# Mutating a nanobody against a GntR-type helix-turn-helix domain

The target, an HTH gntR-type domain-containing protein from unclassified Acidobacteriota: MAPQPSIEPSHLQRRIRGEFNEMPGLCLTFGQAQRLWGLDREACARTLNDLMAEGFLRRTPGGVYLRSDRRYRATVA

The starting nanobody: EVQLVESGGGLVQPGGSLRLSCTASGMENRLNRMGWYRQAPGNQRELAATINHFGITNYADSVKGRFTISRDKNTVYLQMNSLKPEDTAVYYCHLLLLLSSNGLRDYWGQGTQVTVSS

This is the structural model for those sequences.
């Protein structure tokens, strides 16, 4: 049984934000995110929930995660 | 087109070391996870080690502490130390690649034999 990844949450969030920003239209189901990011279920859920709570991602009724709106990022200036 | 080129297998004595490499071409700048699965005769193919584009690694319990996976862009390396006869298997490079529109696709190398024997 492999140990959980040791990458720090803030570093992981920056990398994930970068992926969505560099790939307009990127959308992932929970399972796709889990496999790609190599996270166990709880860590993946926490990561996605945090990014949604911050307004960066949104989840469609079909269970797909994607970037909310680029105007959200513009307010950080 | 995606291609995987593997190298580095061979015959080694118990306690020895080998280094496998796998280079992926045709990935562009897509999200991915790479690594090795292994298959001994009569067994199912099983995960040995993986590394994604963040550098997050996962190891099978049976190799933890002895194998180290690392990557340099499109090439991944598996350093296998303290090899045991139980590590004898064909090692397959695996690429999990996110296609821009529709999901994940798996690609497999041809496999390289690792034999650990006195």

The target site comprises a helical stretch carrying L12, R15, I16, E19 and E22, another carrying Q32, R35, L36 and W37, and nearby loops, including M23 through L28. The binder's CDR2 faces the first stretch, CDR3 faces the second, and CDR1 reaches both. Numbering runs sequentially along each chain, without an antibody scheme. Every structure and binding effect here is computed, not measured.

## 1. F54Y+I56Y

Assuming the binder acquires F54Y+I56Y, the complex is predicted to be about as stable as before. Y54 keeps target R15 and E19 but gives up L12, I16 and W37. Y56 leaves target P5 and I7 to hydrogen-bond with R15, perhaps compensating. The starting design remains the baseline.

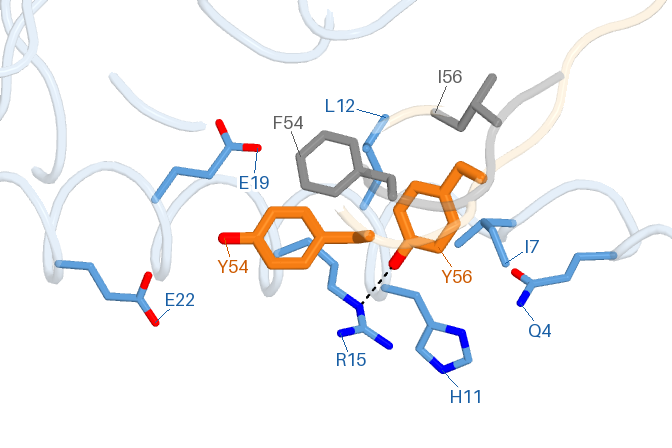
F54Y+I56Y near target L12, R15 and E19, with old side chains gray, new ones orange and target residues blue. Dashes in these pictures mark polar contacts in a single prediction; the description keeps to bonds found in a majority of the models.

## 2. N32G+L104I

N32G+L104I is flagged for a predicted affinity loss. N32 only grazes target L36, whereas L104 rests against Q32 and L36. The variant has no reliable placement, so its contacts cannot explain the loss, and it is dropped.

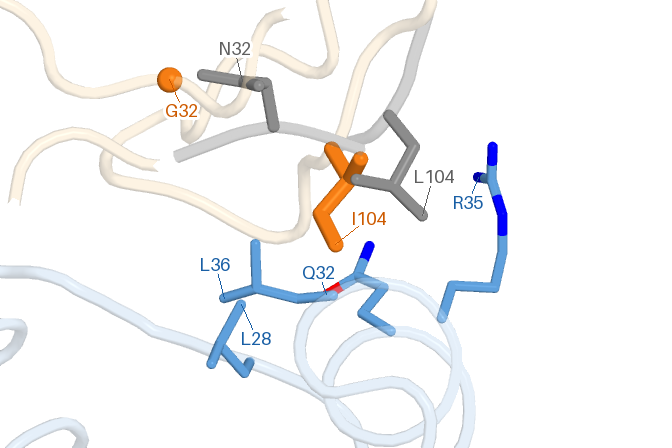
N32G+L104I beside target Q32, R35 and L36.

## 3. H53S+G103S

The short version for H53S+G103S: much better predicted binding. Position 53 loses its backbone hydrogen bond to target R15, S103 brushes Q32, and target L12 passes from binder F54 to I56. These modest shifts do not explain so large a gain. This becomes the baseline.

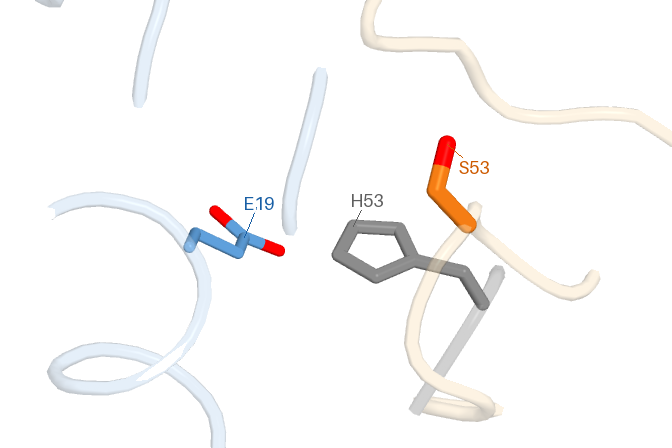
H53S beside target E19.

## 4. N32L+L98I

For N32L+L98I, computed binding is far weaker. In the baseline, N32 skims target L36, and L98 lightly meets L26, L28, Q32 and L36. That greasy neighborhood might seem hospitable to both replacements, but the variant cannot be placed with confidence. The baseline stands.

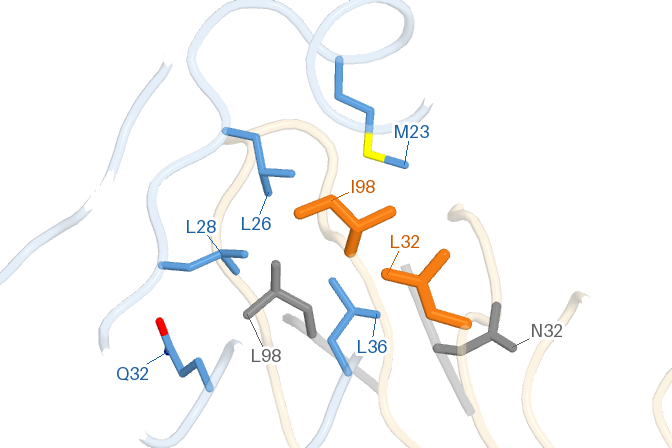
N32L+L98I among target L26, L28 and L36.

## 5. L31I+L96H

With L31I+L96H, the complex is expected to be much less stable. L31 lies against target E19, M23 and L26, and L96 against R35 and L36. No dependable new arrangement emerges; branching nearer the backbone at 31 or added polarity at 96 could be responsible. Neither is kept.

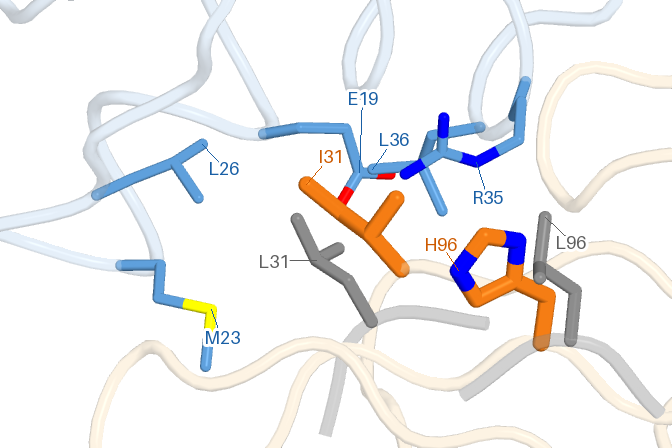
L31I+L96H with target E19, M23, R35 and L36.

## 6. R33I+N52G

R33I+N52G raises a flag for a large predicted affinity loss. R33 hydrogen-bonds to the target backbone at R35, and N52 at L36. Neither replacement has a side chain capable of such bonding, which may be why the docking becomes uncertain. Both are discarded.

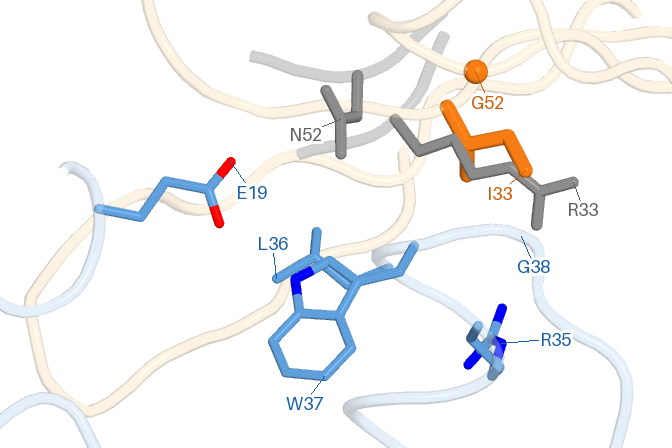
R33I+N52G along target R35, L36 and W37.

## 7. F54H+I56D

In brief, F54H+I56D is predicted to bind far worse. F54 contacts target G18 and E19, and I56 contacts L12 and R15. Now H54 hydrogen-bonds to E19 and D56 forms a salt bridge with R15. These polar pairings probably fail to repay the cost of shedding water and losing hydrophobic contact. The baseline holds.

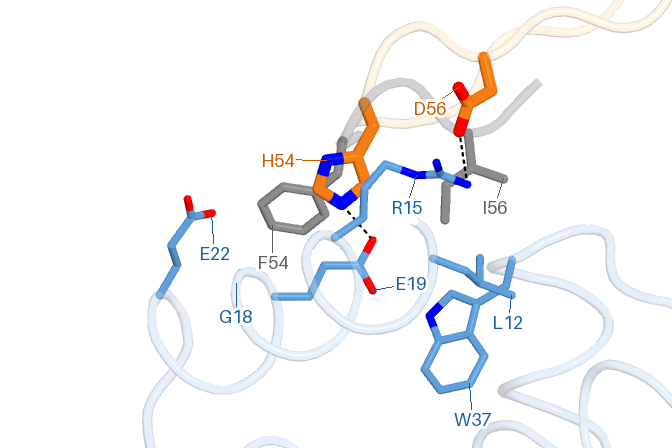
F54H+I56D facing target L12, R15 and E19.

## 8. L98F+S103G

Computation gives L98F+S103G much weaker binding. F98 settles against target M23, L26, L28 and L36, more closely than the leucine does. G103 loses the light touch on Q32, and target L12 returns from binder I56 to F54. The reversion may undo part of variant 3's gain, though the ring could also be responsible. Neither is retained.

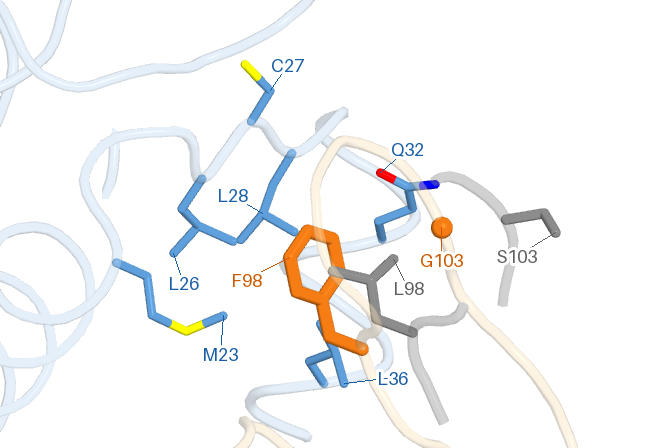
L98F+S103G near target M23, L26, L28 and Q32.

## 9. G55N+L104F

If the binder takes G55N+L104F, the modelled complex is far less stable. G55 makes a backbone hydrogen bond to target R15, and L104 nestles against Q32, R35 and L36. The variant's position is unresolved. As with isoleucine earlier, the new side chain at 104 may fit poorly. The baseline is unchanged.

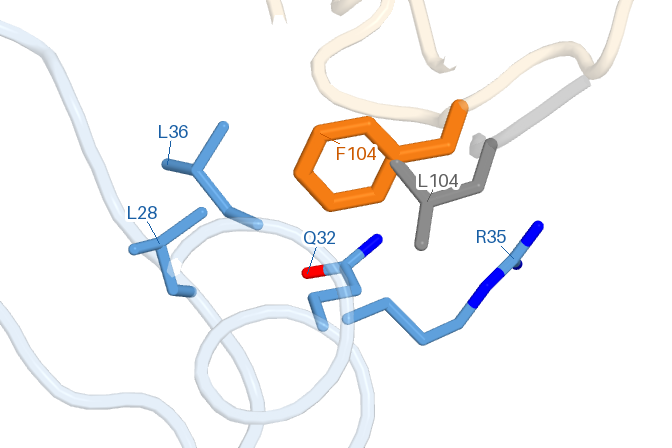
L104F beside target Q32, R35 and L36.

## 10. L31H+N52I

The flag on L31H+N52I is a large predicted drop in affinity. H31 retains target E19 but loses M23 and L26. I52 cannot make the asparagine's hydrogen bond to the L36 backbone, and binder N58 loses its bond to the G38 backbone. Either set of losses could matter, and the pair is dropped.

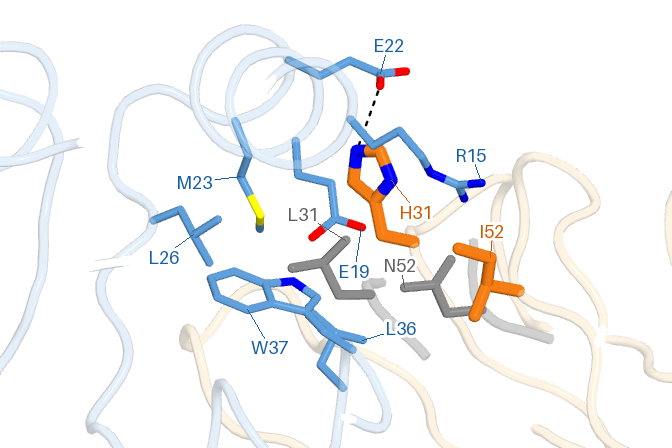
L31H+N52I with target E19, M23, L26 and L36.

## 11. L31K+G55L

The upshot for L31K+G55L is better predicted binding. K31 trades target M23 and L26 for salt bridges with E19 and E22, while L55 loses the backbone bond to R15. The binder shifts, bringing its S101 and N102 onto target C27. Charge pairing plausibly helps, although its effect is not isolated. This is the new baseline.

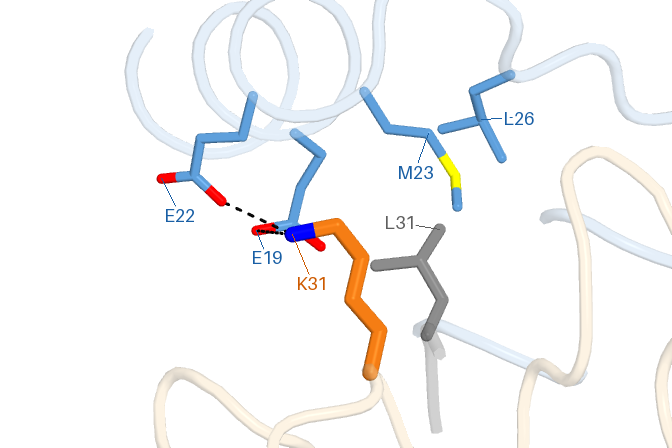
L31K near target E19, E22, M23 and L26.

## 12. K31L+N32S

Computed binding for K31L+N32S is much weaker. L31 meets target M23, L26 and L36 but forfeits the salt bridges, and S32, like the asparagine, only grazes L36. The binder moves, pulling N52 and F54 off target W37 and I56 off I7. This supports a role for the lysine, and the baseline stays.

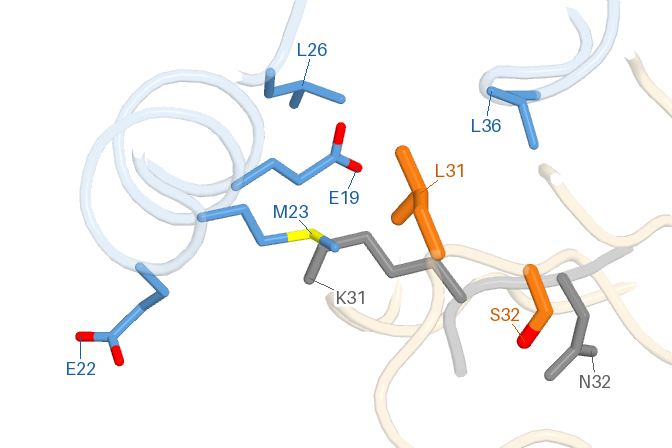
K31L+N32S beside target E19, E22 and L36.

## 13. R33E+S100P

Given R33E+S100P, the complex is predicted to be far less stable. R33 bonds to the target's R35 backbone and lies along L36 and G38, while S100 brushes M23. No trustworthy placement results. Glutamate cannot donate that hydrogen bond, and proline may distort CDR3. Neither goes forward.

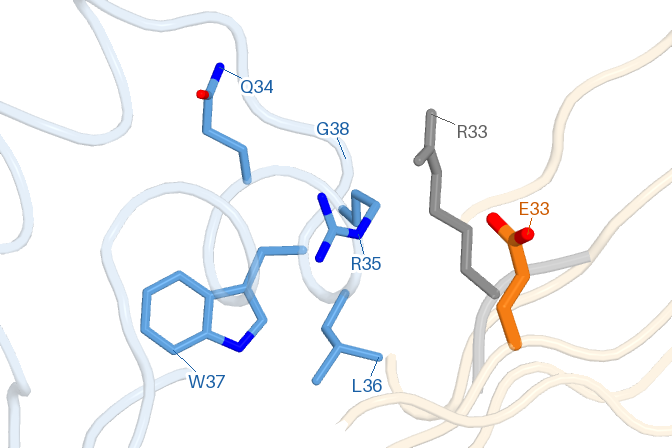
R33E near target R35, L36 and G38.

## 14. R33S+N102F

R33S+N102F is flagged for a steep predicted affinity loss. S33 loses the bond to the target's R35 backbone, presumably being too short. F102 keeps target C27 but loses the backbone bond to Q32, and binder N52 and F54 leave W37. Fresh CDR3 contacts with target M23, G25 and L36 apparently cannot compensate. The baseline remains.

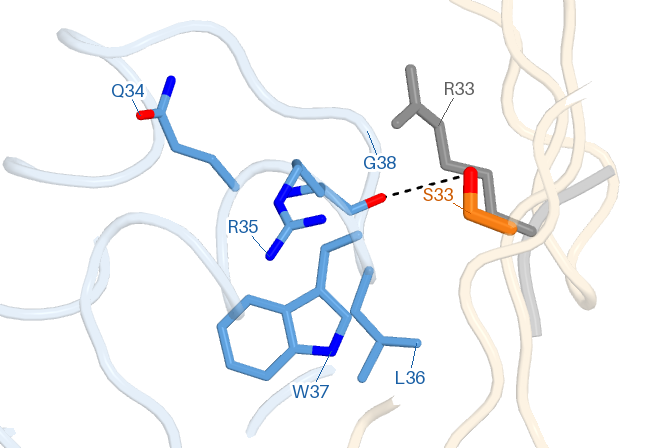
R33S alongside target R35, L36 and W37.

## 15. S101D+N102M

Put briefly, S101D+N102M is expected to bind better. D101 gives up the backbone hydrogen bond to target C27, but M102 keeps its own to Q32 and spreads across M23, L26 and C27. Binder K31 also reaches L26, and F54's backbone bonds to R15. Flexible methionine may suit this hydrophobic loop better than the earlier phenylalanine. Both mutations join the baseline.

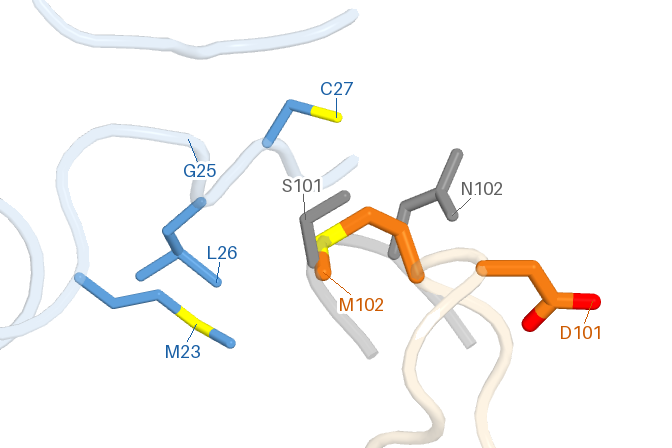
S101D+N102M beside target M23, L26 and C27.

## 16. F54Y+I56V

The calculation gives F54Y+I56V far weaker binding. F54 sits against target R15, I16, E19 and W37, and I56 against I7. The variant docks ambiguously. Tyrosine is tolerated alongside Y56 in variant 1, so the shorter valine or the changed binding geometry may matter here. The pair is set aside.

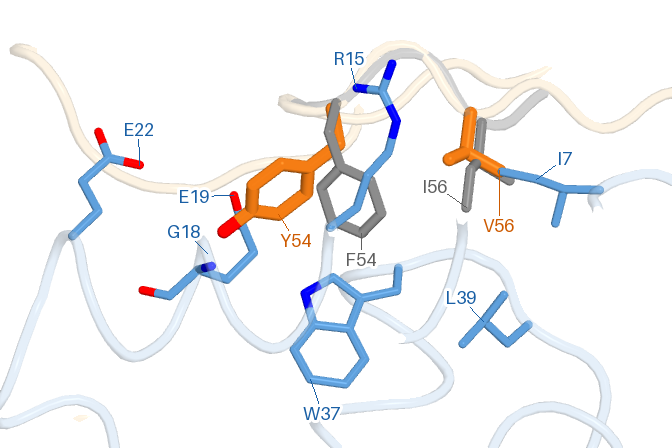
F54Y+I56V, laid onto the baseline pose, near target I7, R15, E19 and W37.

## 17. K31W+S103D

Should the binder acquire K31W+S103D, the predicted complex is much less stable. Tryptophan removes the charge that pairs K31 with target E19 and E22, and aspartate adds a charge where S103 brushes Q32. With no credible placement, the cause remains uncertain. The baseline is kept.

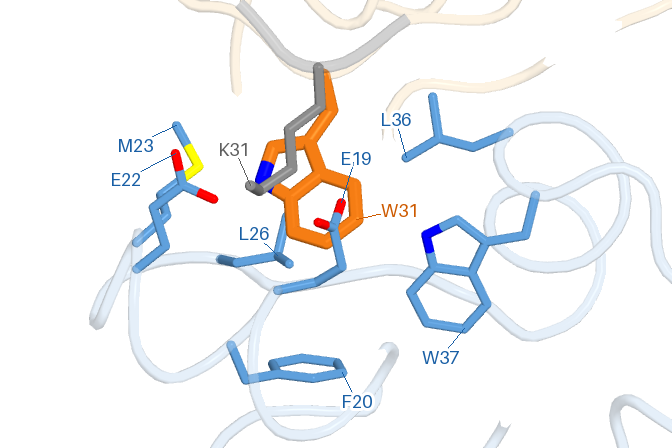
K31W, laid onto the baseline pose, among target E19, E22, M23 and L26.

## 18. N29S+S53H

The flag on N29S+S53H is a predicted affinity loss. Position 29 makes no lasting target contact either way. H53 hydrogen-bonds to target E19 and meets L36, contacts the serine lacks, but binder R33 loses L36 and G38 and sits near the like-charged R35. As in variant 3, serine appears preferable, perhaps because histidine disturbs its neighbors. Neither mutation is adopted.

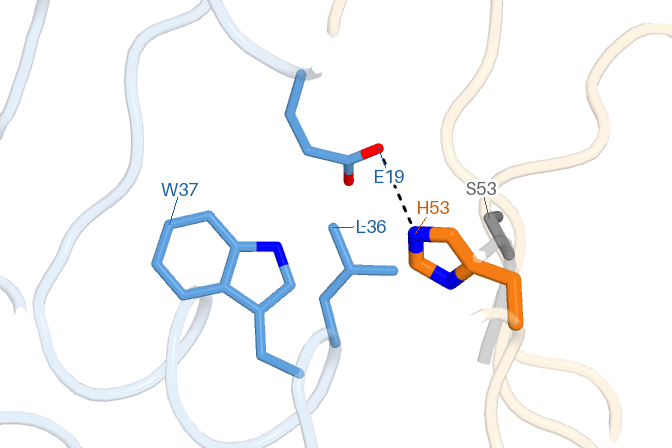
S53H beside target E19, L36 and W37.

## What this target wants

The best design is variant 15, carrying L31K+H53S+G55L+S101D+N102M+G103S, with a confidently modelled interface and far better predicted binding than the start: EVQLVESGGGLVQPGGSLRLSCTASGMENRKNRMGWYRQAPGNQRELAATINSFLITNYADSVKGRFTISRDKNTVYLQMNSLKPEDTAVYYCHLLLLLSDMSLRDYWGQGTQVTVSS

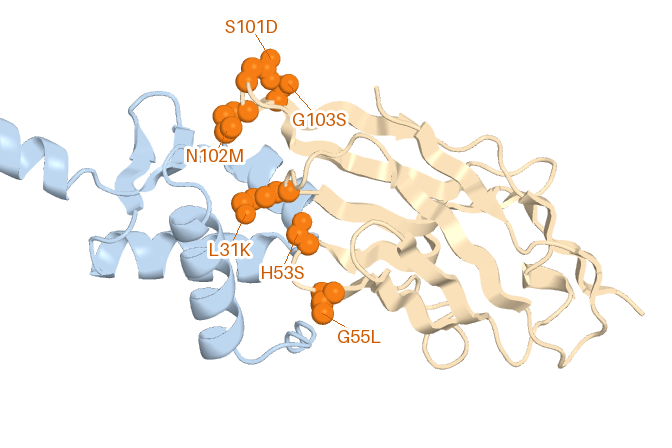
The final complex, with the target pale blue, the binder pale orange and side chains that differ from the start as orange spheres.

Since mutations come in pairs, individual preferences are inferred. The predictions favor lysine at binder position 31, its charge meeting target E19 and E22 and its aliphatic stem lying against M23, L26 and L36. They favor methionine at 102 over the target's M23–C27 loop, and hydrophobic F54 and I56 against the surface formed by I7, R15, I16 and W37.

Binder R33, N52 and N58 supply side chains that hydrogen-bond to the target backbone at R35, W37 and G38. Nearby, L96 and L104 cover target Q32, R35 and L36, and D106 pairs with R35. Serine is favored at 53 and, more tentatively, at 103.

The predictions argue against replacing R33, N52 or L104, removing the charge at 31, or making 54 and 56 histidine and aspartate. Extra contacts alone are a poor guide, especially when existing ones around target L36 and W37 are lost along the way.